Target, the tail completion protein of Prokaryotic dsDNA virus sp.: MAVTYSNNFNNIIDKLMEIIKVEVPVPVVKATTKDPMLKANQSIRIIPNGSTLVTYASHMEQREYSMTIQYIFLDKREDRNFLDHVMANTSQLEALIHDNITMTLSDTNSTRAFDLRMDEMELDADVDEEGYFVVEYSFSCQHIGNQA

Starting design, a 92-residue minibinder: SLRELRIVEEKIVSEKELDELIKKSIRLYRELFEGVQVEFQKVSDDVAALFIYRRRRLAALLLIVREGDRYRVQIQEQFESEEDRELVRRRR

Computed backbone of the complex, before any changes:
Amino acid sequence: MAVTYSNNFNNIIDKLMEIIKVEVPVPVVKATTKDPMLKANQSIRIIPNGSTLVTYASHMEQREYSMTIQYIFLDKREDRNFLDHVMANTSQLEALIHDNITMTLSDTNSTRAFDLRMDEMELDADVDEEGYFVVEYSFSCQHIGNQA
Amino acid sequence: SLRELRIVEEKIVSEKELDELIKKSIRLYRELFEGVQVEFQKVSDDVAALFIYRRRRLAALLLIVREGDRYRVQIQEQFESEEDRELVRRRR
């Protein structure tokens, strides 16, 4: 039995995964870069990077949370339509994030992640495992919650 | 930099002054910019947030913390350009 505390980062990641899974029909997992790739034609990994304190007051803190989102494809670059296929599928994820300016978390107070950003994208990001084509995004958001 | 929320003002106000500060902040953004949306959220019993969006991007946040019979309000802002920041600064 854990003591009462909030795990805001995990709550943010869980809600993000929930939102993605509803609209993007691929496996979505929380991972590190050292985890093996899923056996799937397409999949999405969310890699937590860290957080920084923005401000605090009595019994509350505001933090910015940073993570990497990888949209992973089996590498089929020999097909001349592959890149068009990749961009068509990744645009669904991009539109979904753009349409969700906040996320209401599944915590006791239904707190919100806000200022969602997915500003940077890298095609064909380097990964440890061969045979994949990875589109990589930097994602961040902020959250105001009860004391850490 | 410009695209990072920064605390630009902090005040301790009464409940009446809080109402006026909220209204003034909303009016300031609506007079200067198009596409302004405002949302309010109770974060906890003592903490609330007023979100001011411009074109679906967060432009300002009023962080409101109740301390007894008074309120501590932090105004945080971010901008897409120096021109936008200067417009808001001049109106404050």

No affinity measurements underlie this account: the structures and outcomes are all computed predictions.

## Variant 1: R3L

The binder's loop residue Arg3 hydrogen-bonds through its backbone to the target's Arg117, which brings their positive charges close together. With R3L, the ranking is essentially unchanged, and the starting design remains the running best. Leu3 keeps the hydrogen bond, which needs no particular side chain. Removing the like charge brings no evident benefit, perhaps because flexible arginines can accommodate each other.

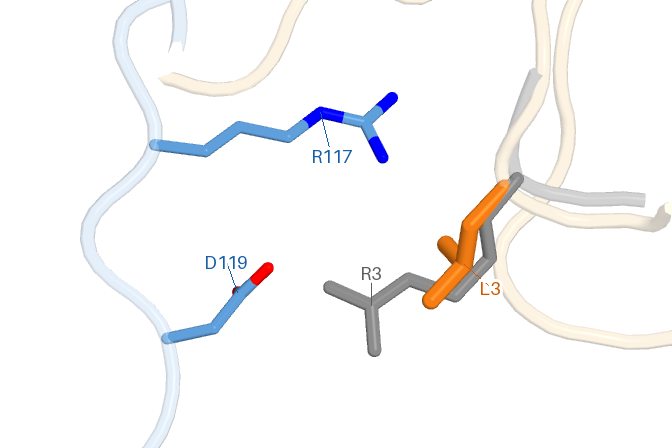
R3L beside the target's Arg117 and Asp119, with the old side chain in gray, the new one in orange and target residues in blue. Throughout, dashed lines are the polar contacts of just the one model drawn; a bond that most other predictions lack is treated as absent in the text.

## Variant 2: R3Q/Q41W/L58K

Along with Arg3, this variant changes the binder's Gln41, which rests on the target's Arg112 from strand 2, and Leu58, which meets the target's Phe114 and Asp115 from strand 4. It ranks level with the running best and is set aside. Trp41 and Lys58 keep the same partners, plausibly because an indole can lie against arginine and lysine has a long nonpolar stem. Gln3 disengages, and the binder loses contacts from Leu61 and Leu63 to target Ile144 and from Gln78 to target Asp115. Gains and losses may be cancelling.

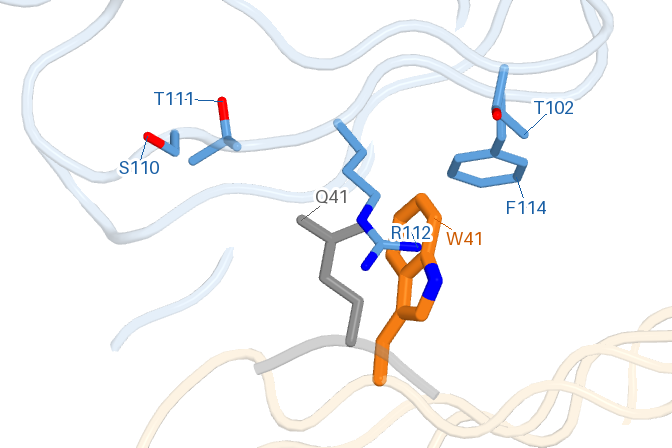
Q41W among the target's Thr102, Thr111, Arg112 and Phe114.

## Variant 3: A49R

Ala49, on the binder's strand 3, only grazes the target's Ile144. Changing it to arginine makes the design rank far worse, and the change is dropped. The binder can no longer be placed reliably on the target, so the explanation is an inference: a long, charged side chain probably finds neither room nor a compensating charge beside this nonpolar residue.

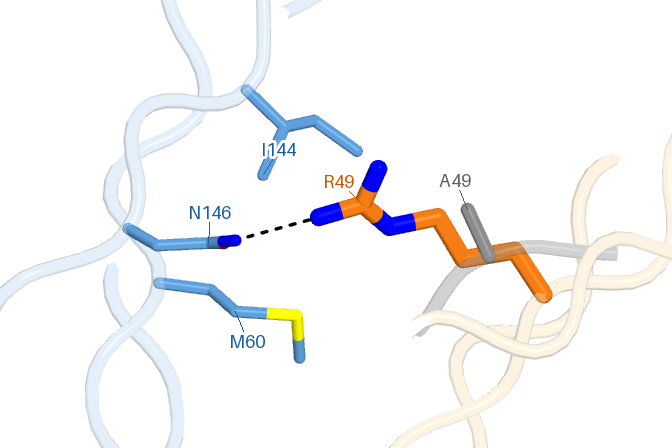
A49R near the target's Met60, Ile144 and Asn146.

## Variant 4: R57S/L58R/Q76D

In the binder, Arg57 brushes the target's Leu116, Leu58 lies against its Phe114 and Asp115, and Gln76 on strand 5 hydrogen-bonds to its Gln62. The triple change underperforms in silico and is discarded.

Arg58 forms a salt bridge with target Asp115 but leaves Phe114, Ser57 just reaches target Ile101, and the shorter Asp76 has no lasting partner. The binder's Gln41 gains a hydrogen bond to the backbone of target Ile144, while Arg3 and Gln78 lose theirs to target Arg117, and Gln74 its bond to target Thr55. The new polar contacts apparently fail to repay these losses, though no one change can be blamed.

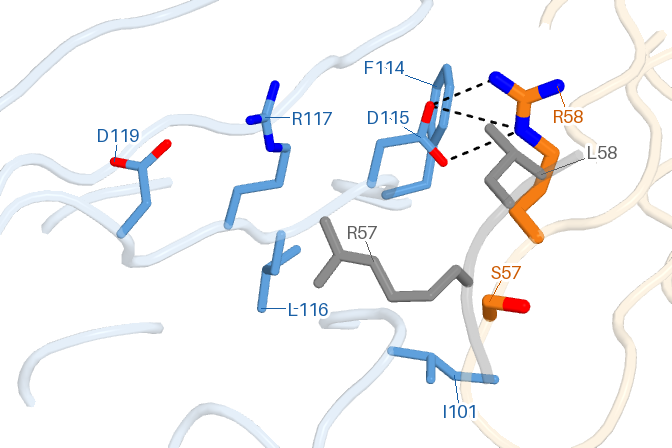
L58R and R57S near the target's Ile101, Phe114, Asp115 and Leu116.

## Variant 5: V47I

Val47, on the binder's strand 3, sits against the target's Met60. V47I makes no appreciable difference to the ranking, so valine stays. Isoleucine keeps Met60 and also reaches target His59, suggesting that there is space for an extra methylene but little reward for filling it.

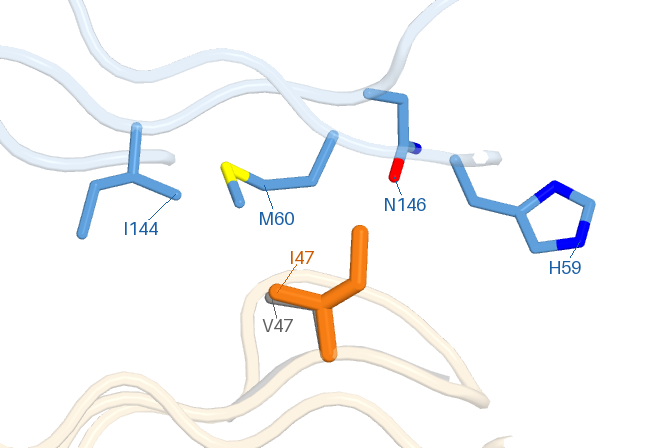
V47I beside the target's His59 and Met60.

## Variant 6: Q41A/Y53W/R57Y

The binder's Gln41 leans on target Arg112, Tyr53 on strand 3 covers target Ile101, and Arg57 has only a glancing contact with target Leu116. Changing all three gives a tie with the running best, which is retained. The broader Trp53 adds target Thr102, and the binder's Arg56 picks up target His98. Against that, Ala41 scarcely reaches Arg112, Tyr57 finds no stable contact, and the binder's Leu61 leaves target Ile144. Packing seems to be redistributed without a net gain.

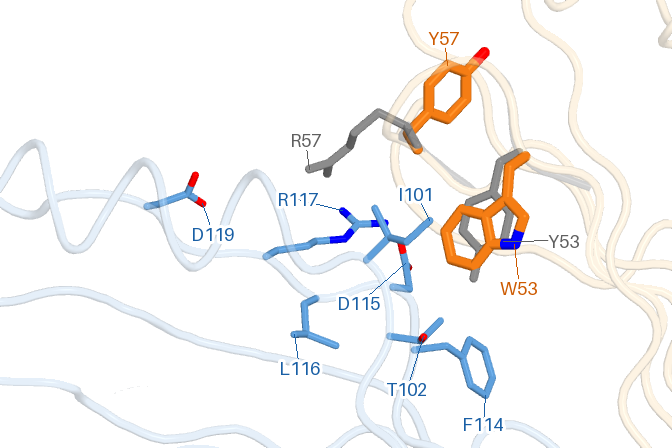
Y53W and R57Y near the target's Ile101, Thr102, Phe114 and Leu116.

## Variant 7: L63Y

From strand 4, the binder's Leu63 contacts the target's Met60 and Ile144. The tyrosine variant ranks neither better nor worse and is not kept. Its ring touches target Thr55 and Ile144, and it hydrogen-bonds to the backbone of Met60. The binder's Leu61 loses Ile144, however, and Arg3 no longer holds its charge close to target Arg117. The site appears to tolerate an aromatic ring without profiting from it.

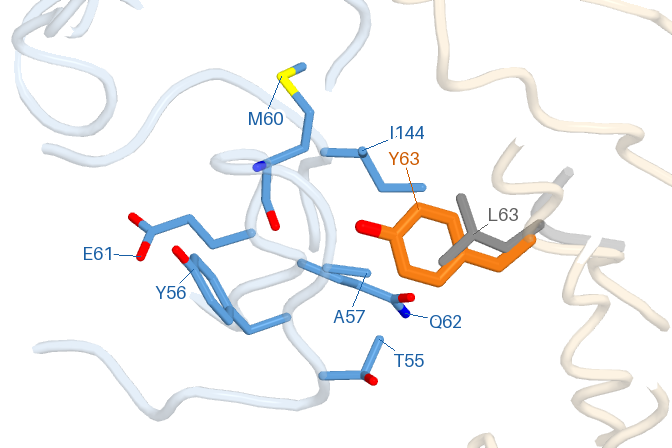
L63Y among the target's Thr55, Met60, Gln62 and Ile144.

## Variant 8: Q41D

Here the binder's Gln41, which lies against the target's Arg112, is changed alone. Q41D outperforms the starting design in silico and becomes the running best. Asp41 still rests on Arg112, with no new contact to account for the gain. Charge complementarity is a likely reason: a carboxylate now sits beside an arginine that already pairs with the binder's Glu39.

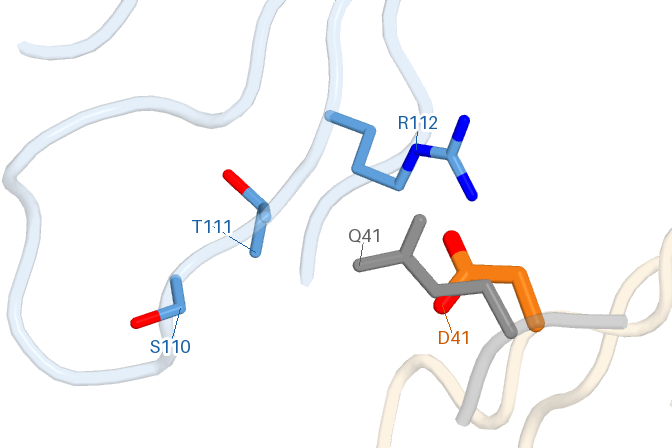
Q41D beside the target's Ser110, Thr111 and Arg112.

## Variant 9: S44T

Ser44, on the binder's strand 2, makes slight contact with the target's Asn146. The ranking holds steady with S44T, and serine is retained. Thr44 settles against target Met60, while the binder's Leu63 exchanges target Met60 and Ile144 for Ala57. The added methyl group seems merely to shift contacts between binder residues.

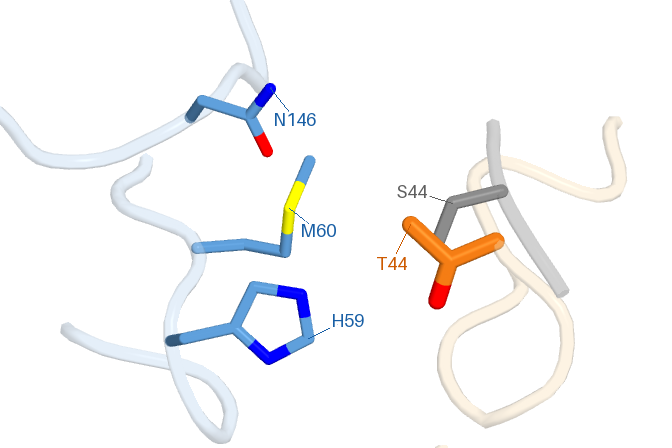
S44T near the target's His59, Met60 and Asn146.

## Variant 10: D41Y/S44L/V47H

These changes replace the binder's Asp41 at target Arg112, Ser44 at the edge of target Asn146, and Val47 at target Met60. The variant ranks on a par with the running best and goes no further. Tyr41 lies along Arg112 and hydrogen-bonds to its backbone, and Leu44 reaches target Asn109. His47 keeps Met60 and bonds to the backbone of target Ala57, which the binder's Val65 no longer touches. These new interactions may make up for the missing carboxylate, so aspartate need not be the only solution at position 41.

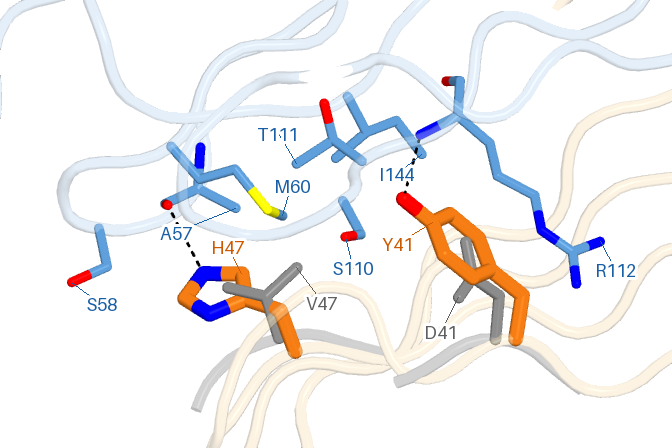
V47H and D41Y with the target's Ala57, Met60 and Arg112.

## Variant 11: L61M

In the running best, the binder's strand 4 residue Leu61 contacts the target's Phe114. Methionine here leaves the ranking where it was and is not adopted. Met61 spans target Phe114 and Ile144, but the binder's Leu63 loses Ile144. One nonpolar side chain probably just takes over from its neighbor.

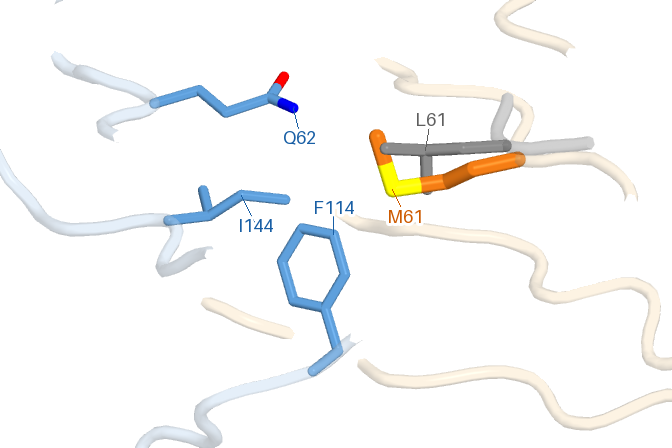
L61M near the target's Gln62, Phe114 and Ile144.

## Variant 12: E39R/R56M/L63E

The binder's Glu39 on strand 2 forms a salt bridge with target Arg112, its loop residue Arg56 hydrogen-bonds to the backbone of target Asp99, and Leu63 lies against target Met60 and Ile144. This combination underperforms in silico by a wide margin and is rejected. The prediction offers no dependable arrangement of the complex. Arg39 would put like charges together, and Glu63 would bring a carboxylate onto a nonpolar patch. Either could be costly, but their effects cannot be separated.

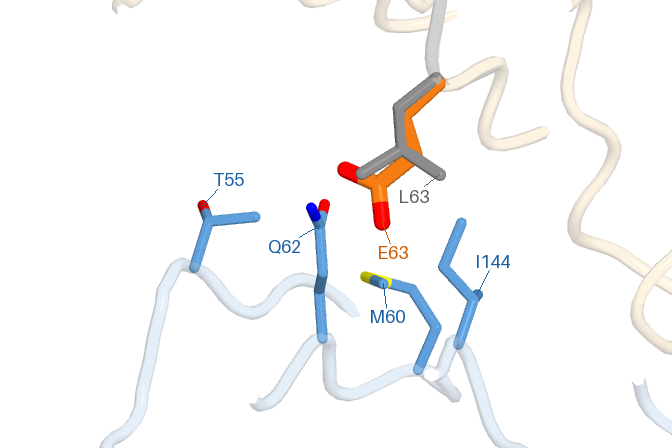
L63E, laid onto the earlier design's pose, near the target's Met60, Gln62 and Ile144.

## Variant 13: E31D/L63A/S81T

Neither the binder's Glu31, in helix 1, nor its loop residue Ser81 has a persistent partner on the target, whereas Leu63 contacts target Met60 and Ile144. The variant ranks better, and all three changes pass into the new running best.

Asp31 and Thr81 stay out of contact, and Ala63 only skims Met60 and Ile144. Elsewhere, the binder's Ile7, Val43 and Ser44 gain contacts with the target's Thr55, Gly145 and Asn146, respectively. A smaller residue at 63 may let the surrounding strands settle differently. Still, tyrosine was tolerated there, so simple crowding is an incomplete explanation, and the other two changes may contribute.

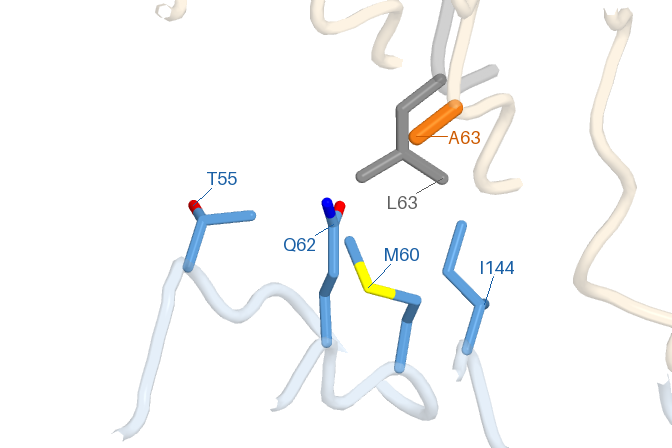
L63A among the target's Thr55, Met60, Gln62 and Ile144.

## Variant 14: V47L

The binder's Val47 now touches both His59 and Met60 of the target. With leucine in its place, the design ranks much as before, so the running best stands. Leu47 extends over target Met60, Ile144, Gly145 and Asn146, and the binder's Glu67 gains a hydrogen bond to target Ser58. However, the binder's Val43 gives up Ile144 and Gly145, so the larger side chain seems mostly to cover surface that was already occupied.

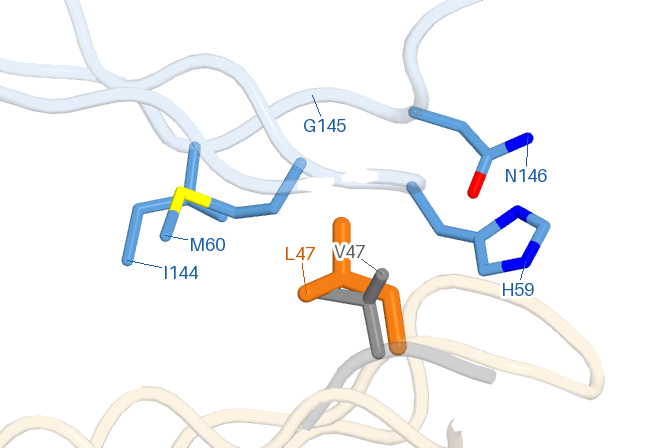
V47L beside the target's Met60, Ile144, Gly145 and Asn146.

## Variant 15: Q74E

Gln74, on the binder's strand 5, lies against the target's Thr55 and hydrogen-bonds both to it and to the backbone of target Tyr56. Q74E ranks worse, and glutamine is kept. Glu74 preserves the Thr55 interactions but loses the bond to Tyr56, and the binder's Ile7 slips off Thr55. The two side chains have nearly the same shape, but only the amide can donate a hydrogen bond, which is probably what the Tyr56 backbone requires.

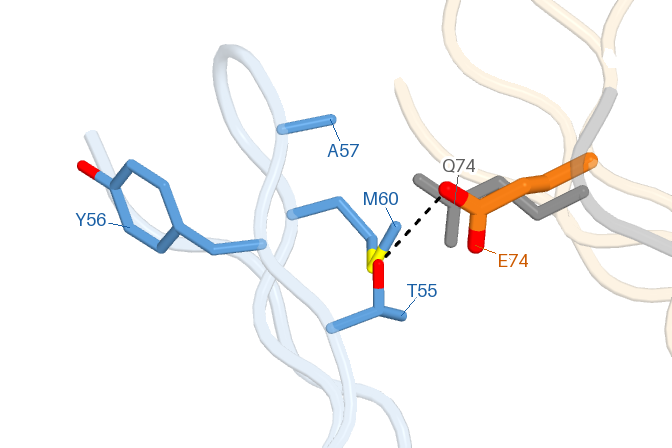
Q74E beside the target's Thr55, Tyr56 and Ala57.

## Variant 16: R56M

The binder's Arg56, hydrogen-bonded to the backbone of target Asp99, is now changed by itself. The result is a tie in the ranking, and arginine remains. Met56 rests against Asp99 without the hydrogen bond, which therefore looks dispensable. This suggests that E39R, L63E or both drove the large drop in variant 12, although the background has since changed.

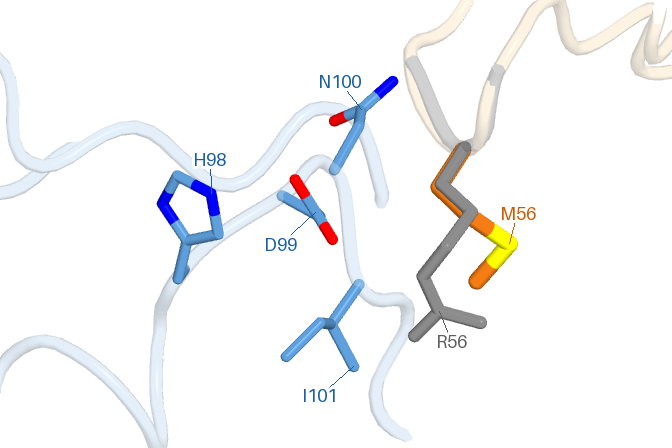
R56M near the target's His98, Asp99 and Ile101.

## Variant 17: Y53F

The ring of the binder's Tyr53 lies on the target's Ile101. Y53F outperforms the running best in silico and is carried forward. Phe53 keeps Ile101 and adds target Thr102. Without a hydroxyl to keep solvated, the ring may sit more comfortably on this surface. Trp53 also reached Thr102 with no overall gain, but the changes accompanying it obscure the comparison.

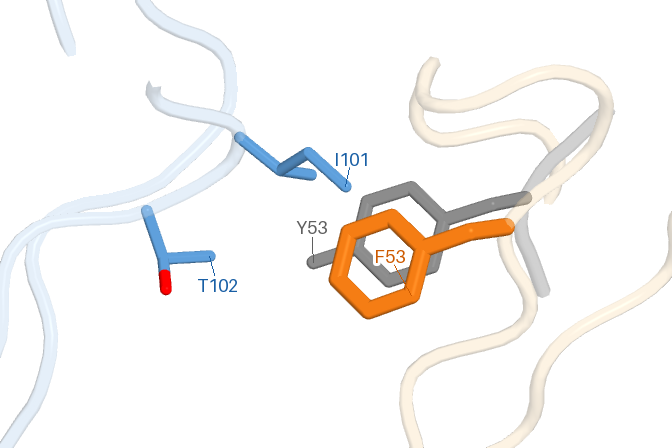
Y53F beside the target's Ile101 and Thr102.

## The resulting design

The best design overall carries E31D/Q41D/Y53F/L63A/S81T. It ranks far better than the starting design, and its interface is predicted with confidence.

Final sequence: SLRELRIVEEKIVSEKELDELIKKSIRLYRDLFEGVQVEFDKVSDDVAALFIFRRRRLAALLAIVREGDRYRVQIQEQFETEEDRELVRRRR

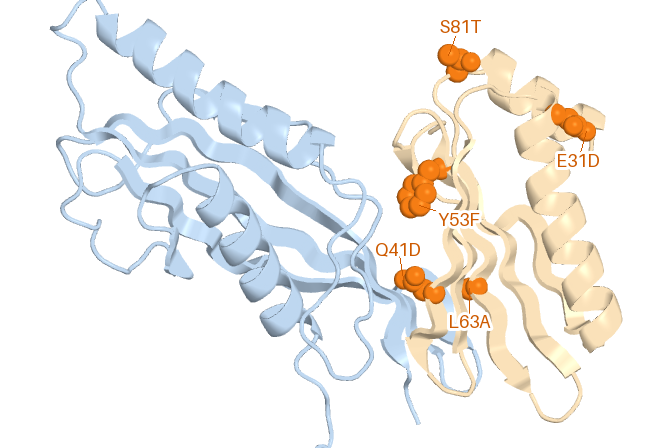
The final complex, with the target in pale blue, the binder in pale orange and the side chains that differ from the start as orange spheres.

## What this target wants from a binder

The predictions favor a sheet that presents nonpolar side chains to the target's nonpolar surface. The binder's Phe51, Leu58 and Leu61 cover target Phe114, Val43 and Leu61 meet target Ile144, and Val47 and Val65 meet target Met60. Phenylalanine is preferred to tyrosine at binder position 53, over target Ile101 and Thr102. Alanine at 63 belongs to an improved combination, while larger residues at 44, 47 and 63 bring no evident gain.

Around this core, the models favor matched polar groups. The binder's Glu39 and Asp41 both form salt bridges with target Arg112 in the final complex. Position 74 does better with an amide than a carboxylate opposite target Thr55 and Tyr56. The binder's Gln76 hydrogen-bonds to target Gln62, and Gln78 to target Asp115 and Arg117, although neither was tested alone. Binder positions 3 and 56 appear more forgiving.

The clearest changes to avoid are arginine at binder position 49, beside target Ile144, and glutamate at 74. Reversing the charge at 39, placing an acid at 63 and combining R57S/L58R/Q76D are also disfavored, on evidence from grouped changes only. An added contact is predicted to be worth little when it costs a neighboring residue its own.